An aspartate on a loop of the target, a dehydratase from Pseudomonadota, lay between the variable domains of the starting antibody Fv, touched by both VH and VL. The structures and binding changes described here came from a computational model, and none was observed experimentally.

Target sequence: MNEELYEEIQVGFHLPAFQAPPVSRQALAIYCGASGDHNPIHVDIDFAKSAGLDDVIAHGMLVMAYAGRMLTNWMPQSSIKNFDIRFLNMTEIGEKICSNGVVREKFIEANQKFLVVEVLAKGQDGLSKLSGSATLSFP

Starting Fv: VH: QVKLQQSGAEFVKAGASVKLSCKTSGYTIRKLAMHWVKQSPGQGLEWIGEISSKFDFINYNQKFKGKATLTVDKSSSTAYMHLNSLTSEDSAVYYCTSVKNGKFSWGQGTTVTVSS VL: DIELTQSPLSLPVSLGDQASISCTSSQSVLTVVGYDFLHWYLQKPGQSPKLLIYTGSPDHSGVPDRFSGSGSGTDFTLKISRVEAADLGIYFCSQVFFFDETFGGGTKLEIK

Modelled complex:
């Protein structure tokens, strides 16, 4: 799929989307342990309320991991040479996050084929959660 | 509950500019994303863009880049949309909208009428 | 760009009728995410649009149970089991999945 696809992929091509399960407290607790991000804003409702929120919020890096899964569902992880994003809005409990990618550039450098993908993750309420770009290599 | 109060109707000449306001209350604008929507005569809706003041993020519909400029004044809790180089095609009702915890708030709309 | 095509443009009904409004996407990628990212709005005369249905979401508080959304592939439907006078107005579908949000052209629900 991947090698013959580079020549067929045009600027404006949409990657297959990835929709994560609804954000759950269990997922945040597991991610807290796995990532080492122990900020109580993600797991302690009393702390989140003292900080002016209605409830805990998801880790920004968890949402980035969802966008990363969209990329790795399409291309091997080793092909990702650069993946830079900005966080745009907080992600609340219960949100379904969908990641999207669009090819913006194709280029060849030192005989290596590359794509640049614009990345966006959105909640079902239409709020953008993160945006950025990823650079992918092709054999 | 987020409440959105928009500025009053604008009657302007072609070529001029207008700045529309959307004042928030009931929650801090510093933690909201604001969206703007245009409703043309004949009732078509178009999304103009999104601004998030917490992360200094603005995303424009490509059609409105160069036409609309979104800003937020955190001290007055007011979002603004500036429309430049007005033509009759800009005559519409403009809404601000926001969502918090799955609850959507819409402003009452600001009518802009552009005369030749 | 994603186009959303609504039909019919106008739907005359009698009170108590069942009504069905269609929204079709020009892009098949919505079939992957389904109706979770497709919303329905009702705009009554002289009012701003009001969110009616989070397609695929549980409960949007205050929406009568006579309204239901469904869809698969590129085709999405809003159904009203028994039309009341308060349901008259213009219905819009909206997708919030892609980079730019888009709206359908609207369907006017009106008395025969």
């Amino acid at each position: 799929m991947n090698e013959e696809l580079y020549e067929e992929i045009q600027v404006g091509f949409h990657l297959p989307a990835f929709q994560a399960p609804p954000v759950s407290r269990q997922a945040l607790a597991i991610y807290c342990g796995a990532s080492g991000d122990h900020n109580p804003i993600h797991v302690d409702i009393d702390f989140a309320k003292s900080a002016g929120l209605d409830d805990v919020i998801a880790h920004g890096m968890l949402v980035m991991a969802y966008a990363g899964r969209m990329l790795t569902n399409w291309m091997p992880q080793s092909s990702i040479k650069n993946f830079d994003i900005r966080f745009l809005n907080m992600t609340e409990i219960g949100e379904k996050i969908c990641s999207n990618g669009v090819v913006r550039e194709k280029f060849i450098e030192a005989n290596q084929k590359f794509l640049v993908v614009e990345v966006l993750a959105k909640g079902q309420d239409g709020l953008s959660k993160l945006s950025g770009s990823a650079t992918l290599s092709f054999p | 509950q987020v409440k959105l109060q928009q500025s009053g109707a604008e009657f302007v000449k072609a070529g001029a500019s207008v700045k529309l306001s959307c004042k928030t209350s009931g929650y801090t604008i510093r933690k909201l994303a604001m969206h703007w929507v245009k409703q043309s005569p004949g009732q078509g809706l178009e999304w103009i863009g999104e601004i998030s003041s917490k992360f200094d993020f603005i995303n424009y519909n490509q059609k409105f880049k160069g036409k609309a400029t979104l800003t937020v004044d955190k001290s007055s809790s007011t979002a603004y949309m500036h429309l430049n180089s007005l033509t009759s095609e800009d005559s519409a009702v403009y809404y601000c909208t926001s969502v918090k915890n799955g609850k959507f708030s819409w402003g009452q709309g600001t009518t802009v009428t552009v005369s030749s | 760009d994603i186009e959303l095509t609504q039909s019919p443009l106008s739907l005359p009904v009698s009170l108590g009728d069942q009504a069905s409004i269609s929204c079709t996407s020009s892009q098949s990628v919505l079939t992957v995410v389904g109706y979770d990212f497709l919303h329905w709005y009702l705009q009554k005369p002289g009012q701003s649009p009001k969110l009616l249905i989070y397609t695929g979401s549980p409960d949007h508080s205050g929406v009568p149970d006579r309204f239901s959304g469904s869809g698969s592939g590129t085709d999405f439907t809003l159904k009203i089991s028994r039309v009341e006078a308060a349901d008259l107005g213009i219905y819009f579908c909206s997708q919030v999945f892609f980079f730019d949000e888009t709206f359908g052209g609207g369907t006017k629900l009106e008395i025969k």

Numbering runs sequentially along each chain; antibody residues are marked VH or VL, and unmarked residues are the target's. That aspartate was Asp125. VH also lay along the stretch from Arg86 to Asn89, while VL covered Lys96 to Val102 and the approach to the Asp125 loop.

When VH Ser52Arg/Phe55Tyr was introduced into CDR-H2 in the first round, predicted binding declined sharply. VH Ser52 had hydrogen-bonded to Asn89 and the Leu88 backbone, and VH Phe55 had rested against Phe87, Leu88 and Asn89. The variant could not be placed reliably. Arginine may have been too bulky for the serine's niche, but the edits were not separated.

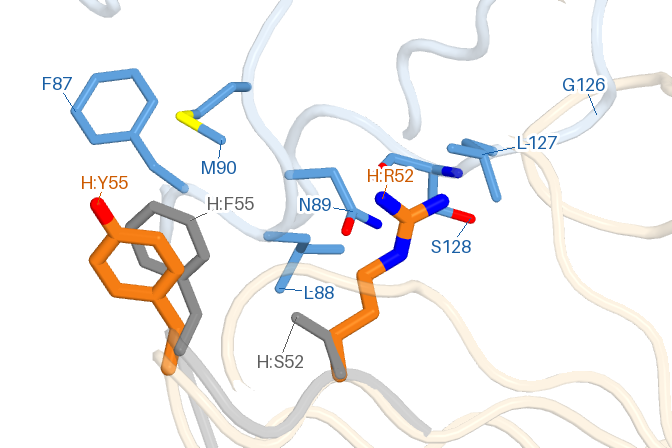
VH Ser52Arg/Phe55Tyr laid onto the earlier pose near Leu88 and Asn89, with old side chains gray, new ones orange and target residues blue. In every panel, a dashed line is a polar contact in that particular model; the description keeps to bonds found in a majority of the models.

VL Val33Pro, in CDR-L1, appeared to hurt predicted binding. The valine had leaned on Cys98, whereas the proline only grazed Lys96, and VL Asp36 lost its hydrogen bond to Gln19. Proline restricts the backbone and probably reshaped the loop. The starting design stayed in place.

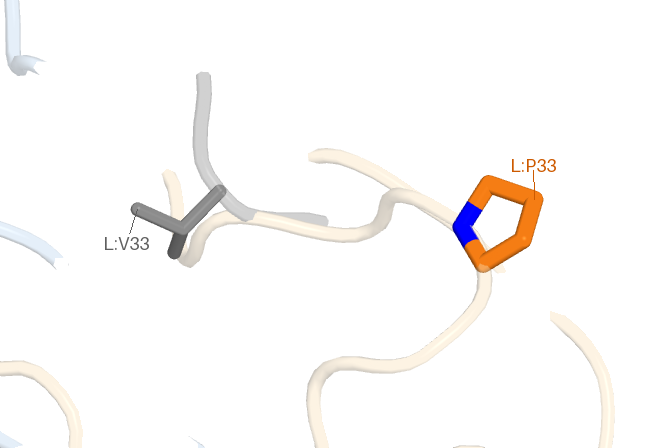
VL Val33Pro, with the old binder laid onto the new pose and no target residue near enough to draw.

With VH Phe57Asn and the framework edit VL Tyr54Met, modelled affinity held steady. VH Phe57 had touched Leu88 and Ser128; the asparagine kept Leu88, reached Arg86 and hydrogen-bonded to the Phe87 backbone. The methionine met Asp125 as the tyrosine had. Neither ring seemed essential, but the pair was not kept.

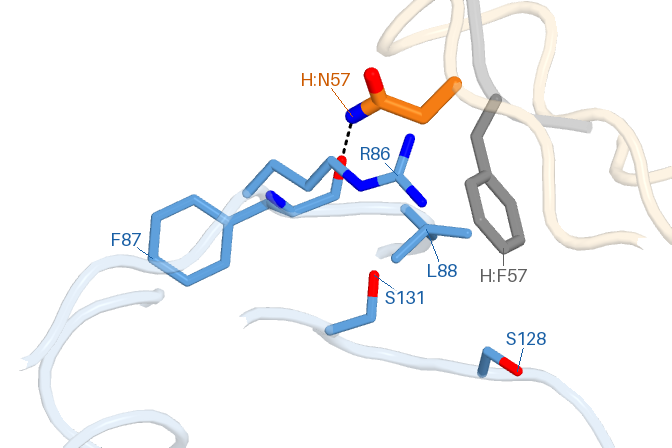
VH Phe57Asn beside Arg86, Phe87, Leu88 and Ser128.

When VH Ala33His went into CDR-H1, predicted binding fell steeply. The alanine had only brushed Asn89 and Leu127, and the histidine variant found no dependable pose. The likely reading is that there was room for a methyl group here but not for a ring.

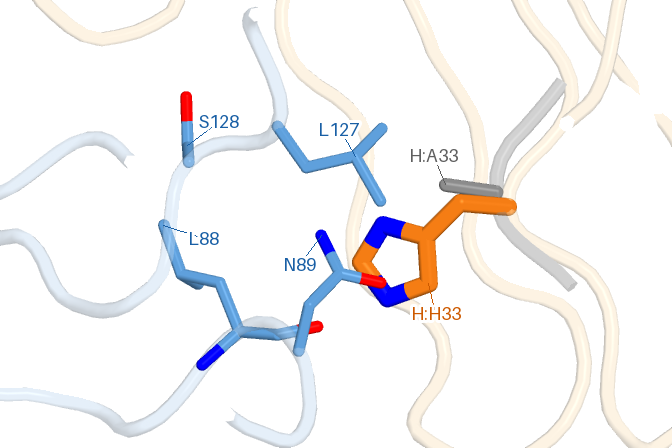
VH Ala33His laid onto the earlier pose near Asn89 and Leu127.

VL Asp36Tyr/Phe98Leu looked harmful to modelled binding. In CDR-L1, the aspartate had formed a salt bridge with Lys96 and a hydrogen bond with Gln19, while the tyrosine made no lasting contact. In CDR-L3, the leucine traded His14 for Asn100 and preserved the backbone hydrogen bond to Lys122. Losing the charge pair seemed the likelier cost.

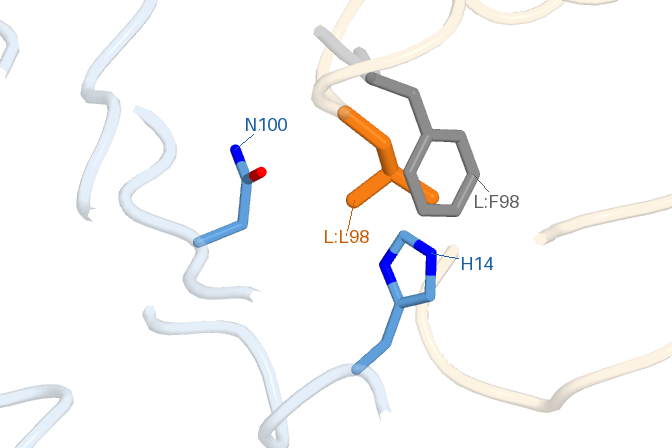
VL Phe98Leu with His14 and Asn100.

Carrying VL Phe37Leu/Ser57Arg, the Fv had much lower predicted affinity. VL Phe37 in CDR-L1 had spanned Cys98, Gly123 and Gln124, and VL Ser57 in CDR-L2 had hydrogen-bonded to Gln124. No trustworthy pose emerged, so either the missing ring or the bulky arginine could have been responsible. The starting design remained the best so far.

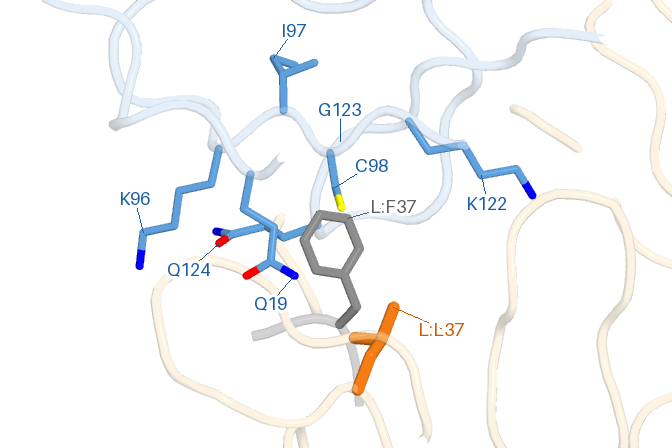
VL Phe37Leu near Lys96, Cys98, Gly123 and Gln124.

When VH Asn101Arg and VL Val32Asp were introduced together, predicted binding improved. In CDR-H3, the asparagine's hydrogen bond to Asp54 gave way to an arginine salt bridge with Glu92, and the VH Gly102 backbone gained a hydrogen bond to Asp125. VH Lys100 lost its bridge to Asp54, and VH Ser52 its bond to Leu88. VL position 32 had no persistent contact before or after, which pointed to the arginine without proving it. Both edits were carried forward.

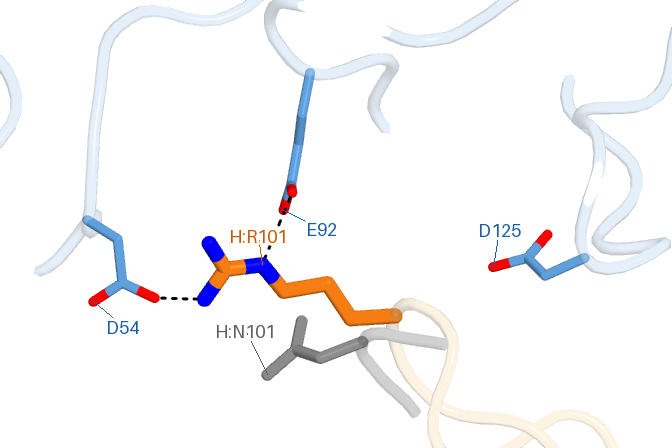
VH Asn101Arg with Asp54, Glu92 and Asp125, the old binder laid onto the new pose.

VL Gly34Asp/Phe98Gln, in the next round, appeared to help modelled binding. Where glycine had made no regular contact, the aspartate formed a salt bridge with Lys96, adding negative charge near a lysine already paired with VL Asp36. The glutamine gave up the ring's contact with Asn100 but retained the backbone bond to Lys122. The new bridge was a plausible source of the gain, and both edits joined the best design so far.

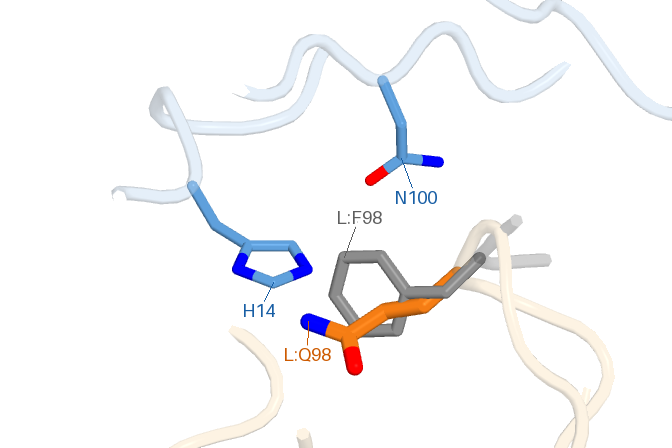
VL Phe98Gln with His14 and Asn100.

With VH Phe57Tyr, expected affinity was about unchanged. The tyrosine lay against Leu88 and Ser131 as the phenylalanine had, but missed Ser128, and its hydroxyl found no partner. The position again looked tolerant, and phenylalanine stayed.

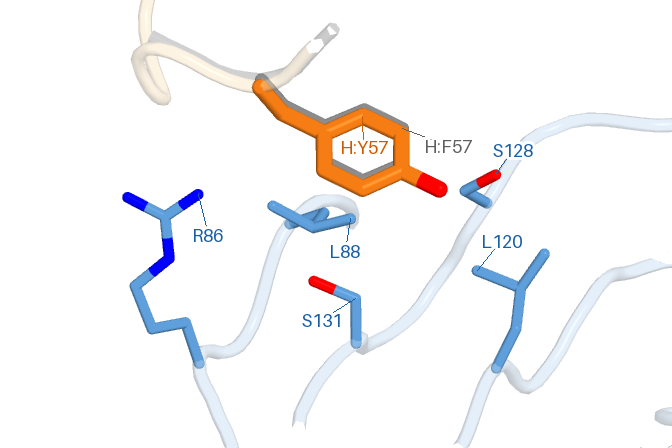
VH Phe57Tyr among Leu88, Ser128 and Ser131.

When VH Phe55Tyr and VL Gln98Pro entered the best design so far, predicted binding declined. The tyrosine kept the backbone bond to Arg86 and contact with Leu88, exchanging Asn89 for Phe87. The proline touched His14 and Asn100 but lost the backbone bond to Lys122, consistent with its lack of an amide hydrogen. The VL Phe99 backbone picked up Lys122, yet VL Glu101 lost its salt bridge to that lysine and VL Phe97 its backbone bond to Asn100. A disturbed CDR-L3 may explain the rejection.

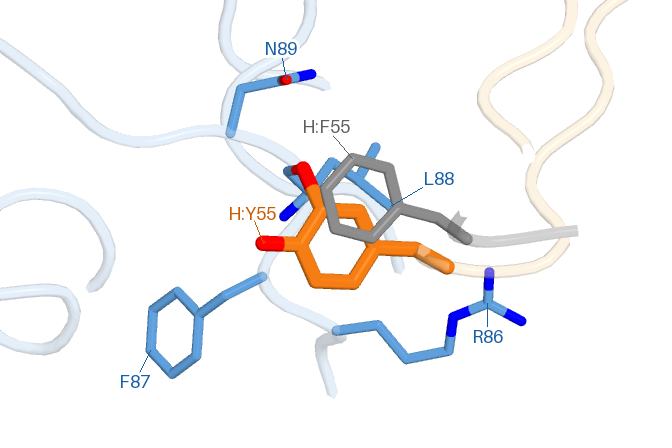
VH Phe55Tyr along Arg86, Phe87, Leu88 and Asn89.

VH Phe55Tyr/Arg101Trp seemed to weaken computed binding. This time the tyrosine preserved the phenylalanine's contacts and added a hydrogen bond to the Leu88 backbone. The tryptophan rested against Glu92 and Glu95 but could not replace the arginine's salt bridge. A neutral ring probably suited that acidic patch poorly, and the pair was dropped.

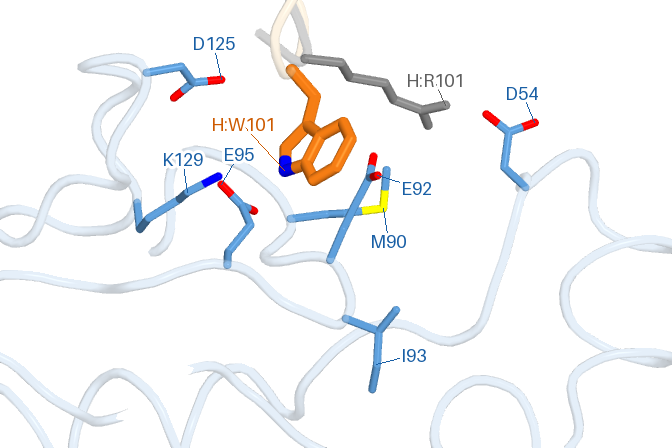
VH Arg101Trp near Glu92 and Glu95.

With VL Thr55His in CDR-L2, predicted affinity held level. The threonine had skimmed Gln124, and the histidine hydrogen-bonded to it through its own backbone. That extra bond brought no evident benefit, so threonine remained.

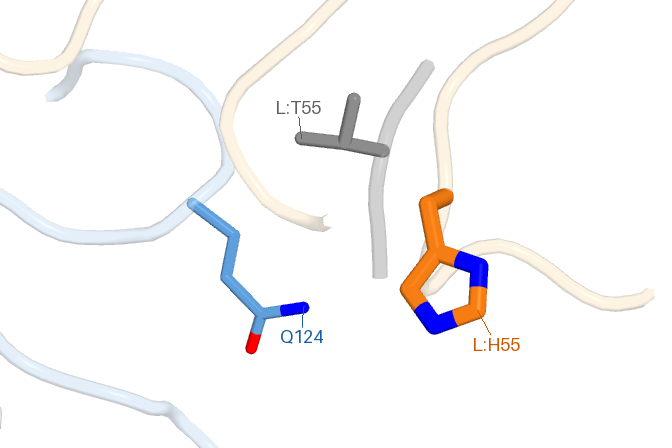
VL Thr55His beside Gln124.

When VH Ser52Glu was introduced, modelled binding improved. The serine had by then lost any stable contact, and the glutamate hydrogen-bonded to Asn89. Its longer reach and acceptor oxygens presumably suited the asparagine's amide, which also suggested that length alone had not been the arginine's problem in the first round. This lone edit earned the credit and was carried forward.

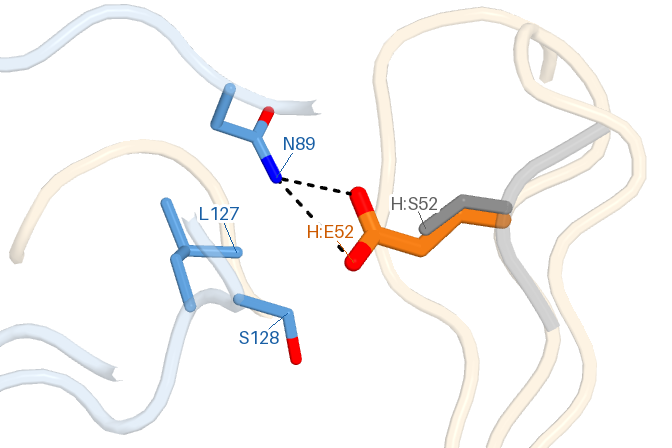
VH Ser52Glu near Asn89, Leu127 and Ser128.

VH Val99Leu with VL Phe37Leu appeared to reduce predicted binding. In CDR-H3, contact moved from Leu127 to Asp125. VL Phe37 had by now covered Gln19, Lys96, Ile97, Cys98, Gly123 and Gln124, of which leucine retained only Gln19. The pose shifted, and although VH Glu50 gained a salt bridge with Lys122, VH Arg101 lost Glu92 and the backbone bonds to Arg86 from VH Asp56 and to Asp125 from VH Gly102 disappeared. The broad ring may have helped seat the Fv, though its removal was never tested alone. Neither edit was kept.

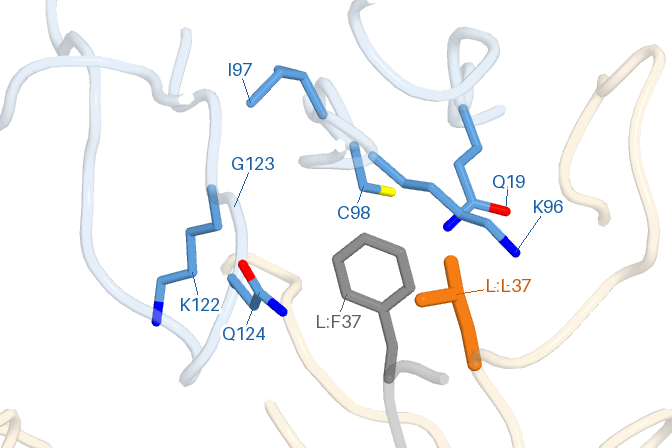
VL Phe37Leu near Gln19, Lys96, Cys98 and Gln124.

The best design overall carried VH Ser52Glu/Asn101Arg and VL Val32Asp/Gly34Asp/Phe98Gln. It had a confidently modelled interface and was predicted to bind far better than the start.

Final Fv: VH: QVKLQQSGAEFVKAGASVKLSCKTSGYTIRKLAMHWVKQSPGQGLEWIGEIESKFDFINYNQKFKGKATLTVDKSSSTAYMHLNSLTSEDSAVYYCTSVKRGKFSWGQGTTVTVSS VL: DIELTQSPLSLPVSLGDQASISCTSSQSVLTDVDYDFLHWYLQKPGQSPKLLIYTGSPDHSGVPDRFSGSGSGTDFTLKISRVEAADLGIYFCSQVFQFDETFGGGTKLEIK

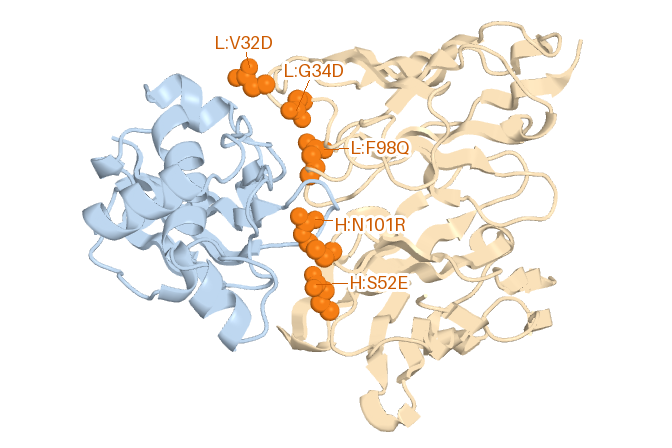
The final complex, with the target pale blue, the binder pale orange and side chains changed from the start as orange spheres.

For this target, the predictions favored matching exposed charges and polar groups: acids at VL 34 and 36 for Lys96, arginine at VH 101 for Glu92 despite nearby Lys129, and glutamate at VH 52 for Asn89. The better designs retained VL Glu101 against Lys122 and phenylalanines at VL 37 over Cys98 and Gln124, VL 99 over Val102 and Leu120, and VH 55 along Leu88. They also preserved backbone bonds from CDR-H2 to Arg86, CDR-H3 to Asp125 and CDR-L3 to Asn100 and Lys122. VH 57, VL 54 and VL 55 tolerated the replacements tried.

The clearest things to avoid were a bulky residue at VH 33 and proline at VL 33. Evidence from paired edits also argued, less firmly, against proline at VL 98, leucine at VL 37, arginine at VH 52 or VL 57, and trading a salt bridge for an aromatic ring. Tyrosine at VH 55 appeared only in variants with weaker predicted binding, but never alone, so its own effect remained unresolved.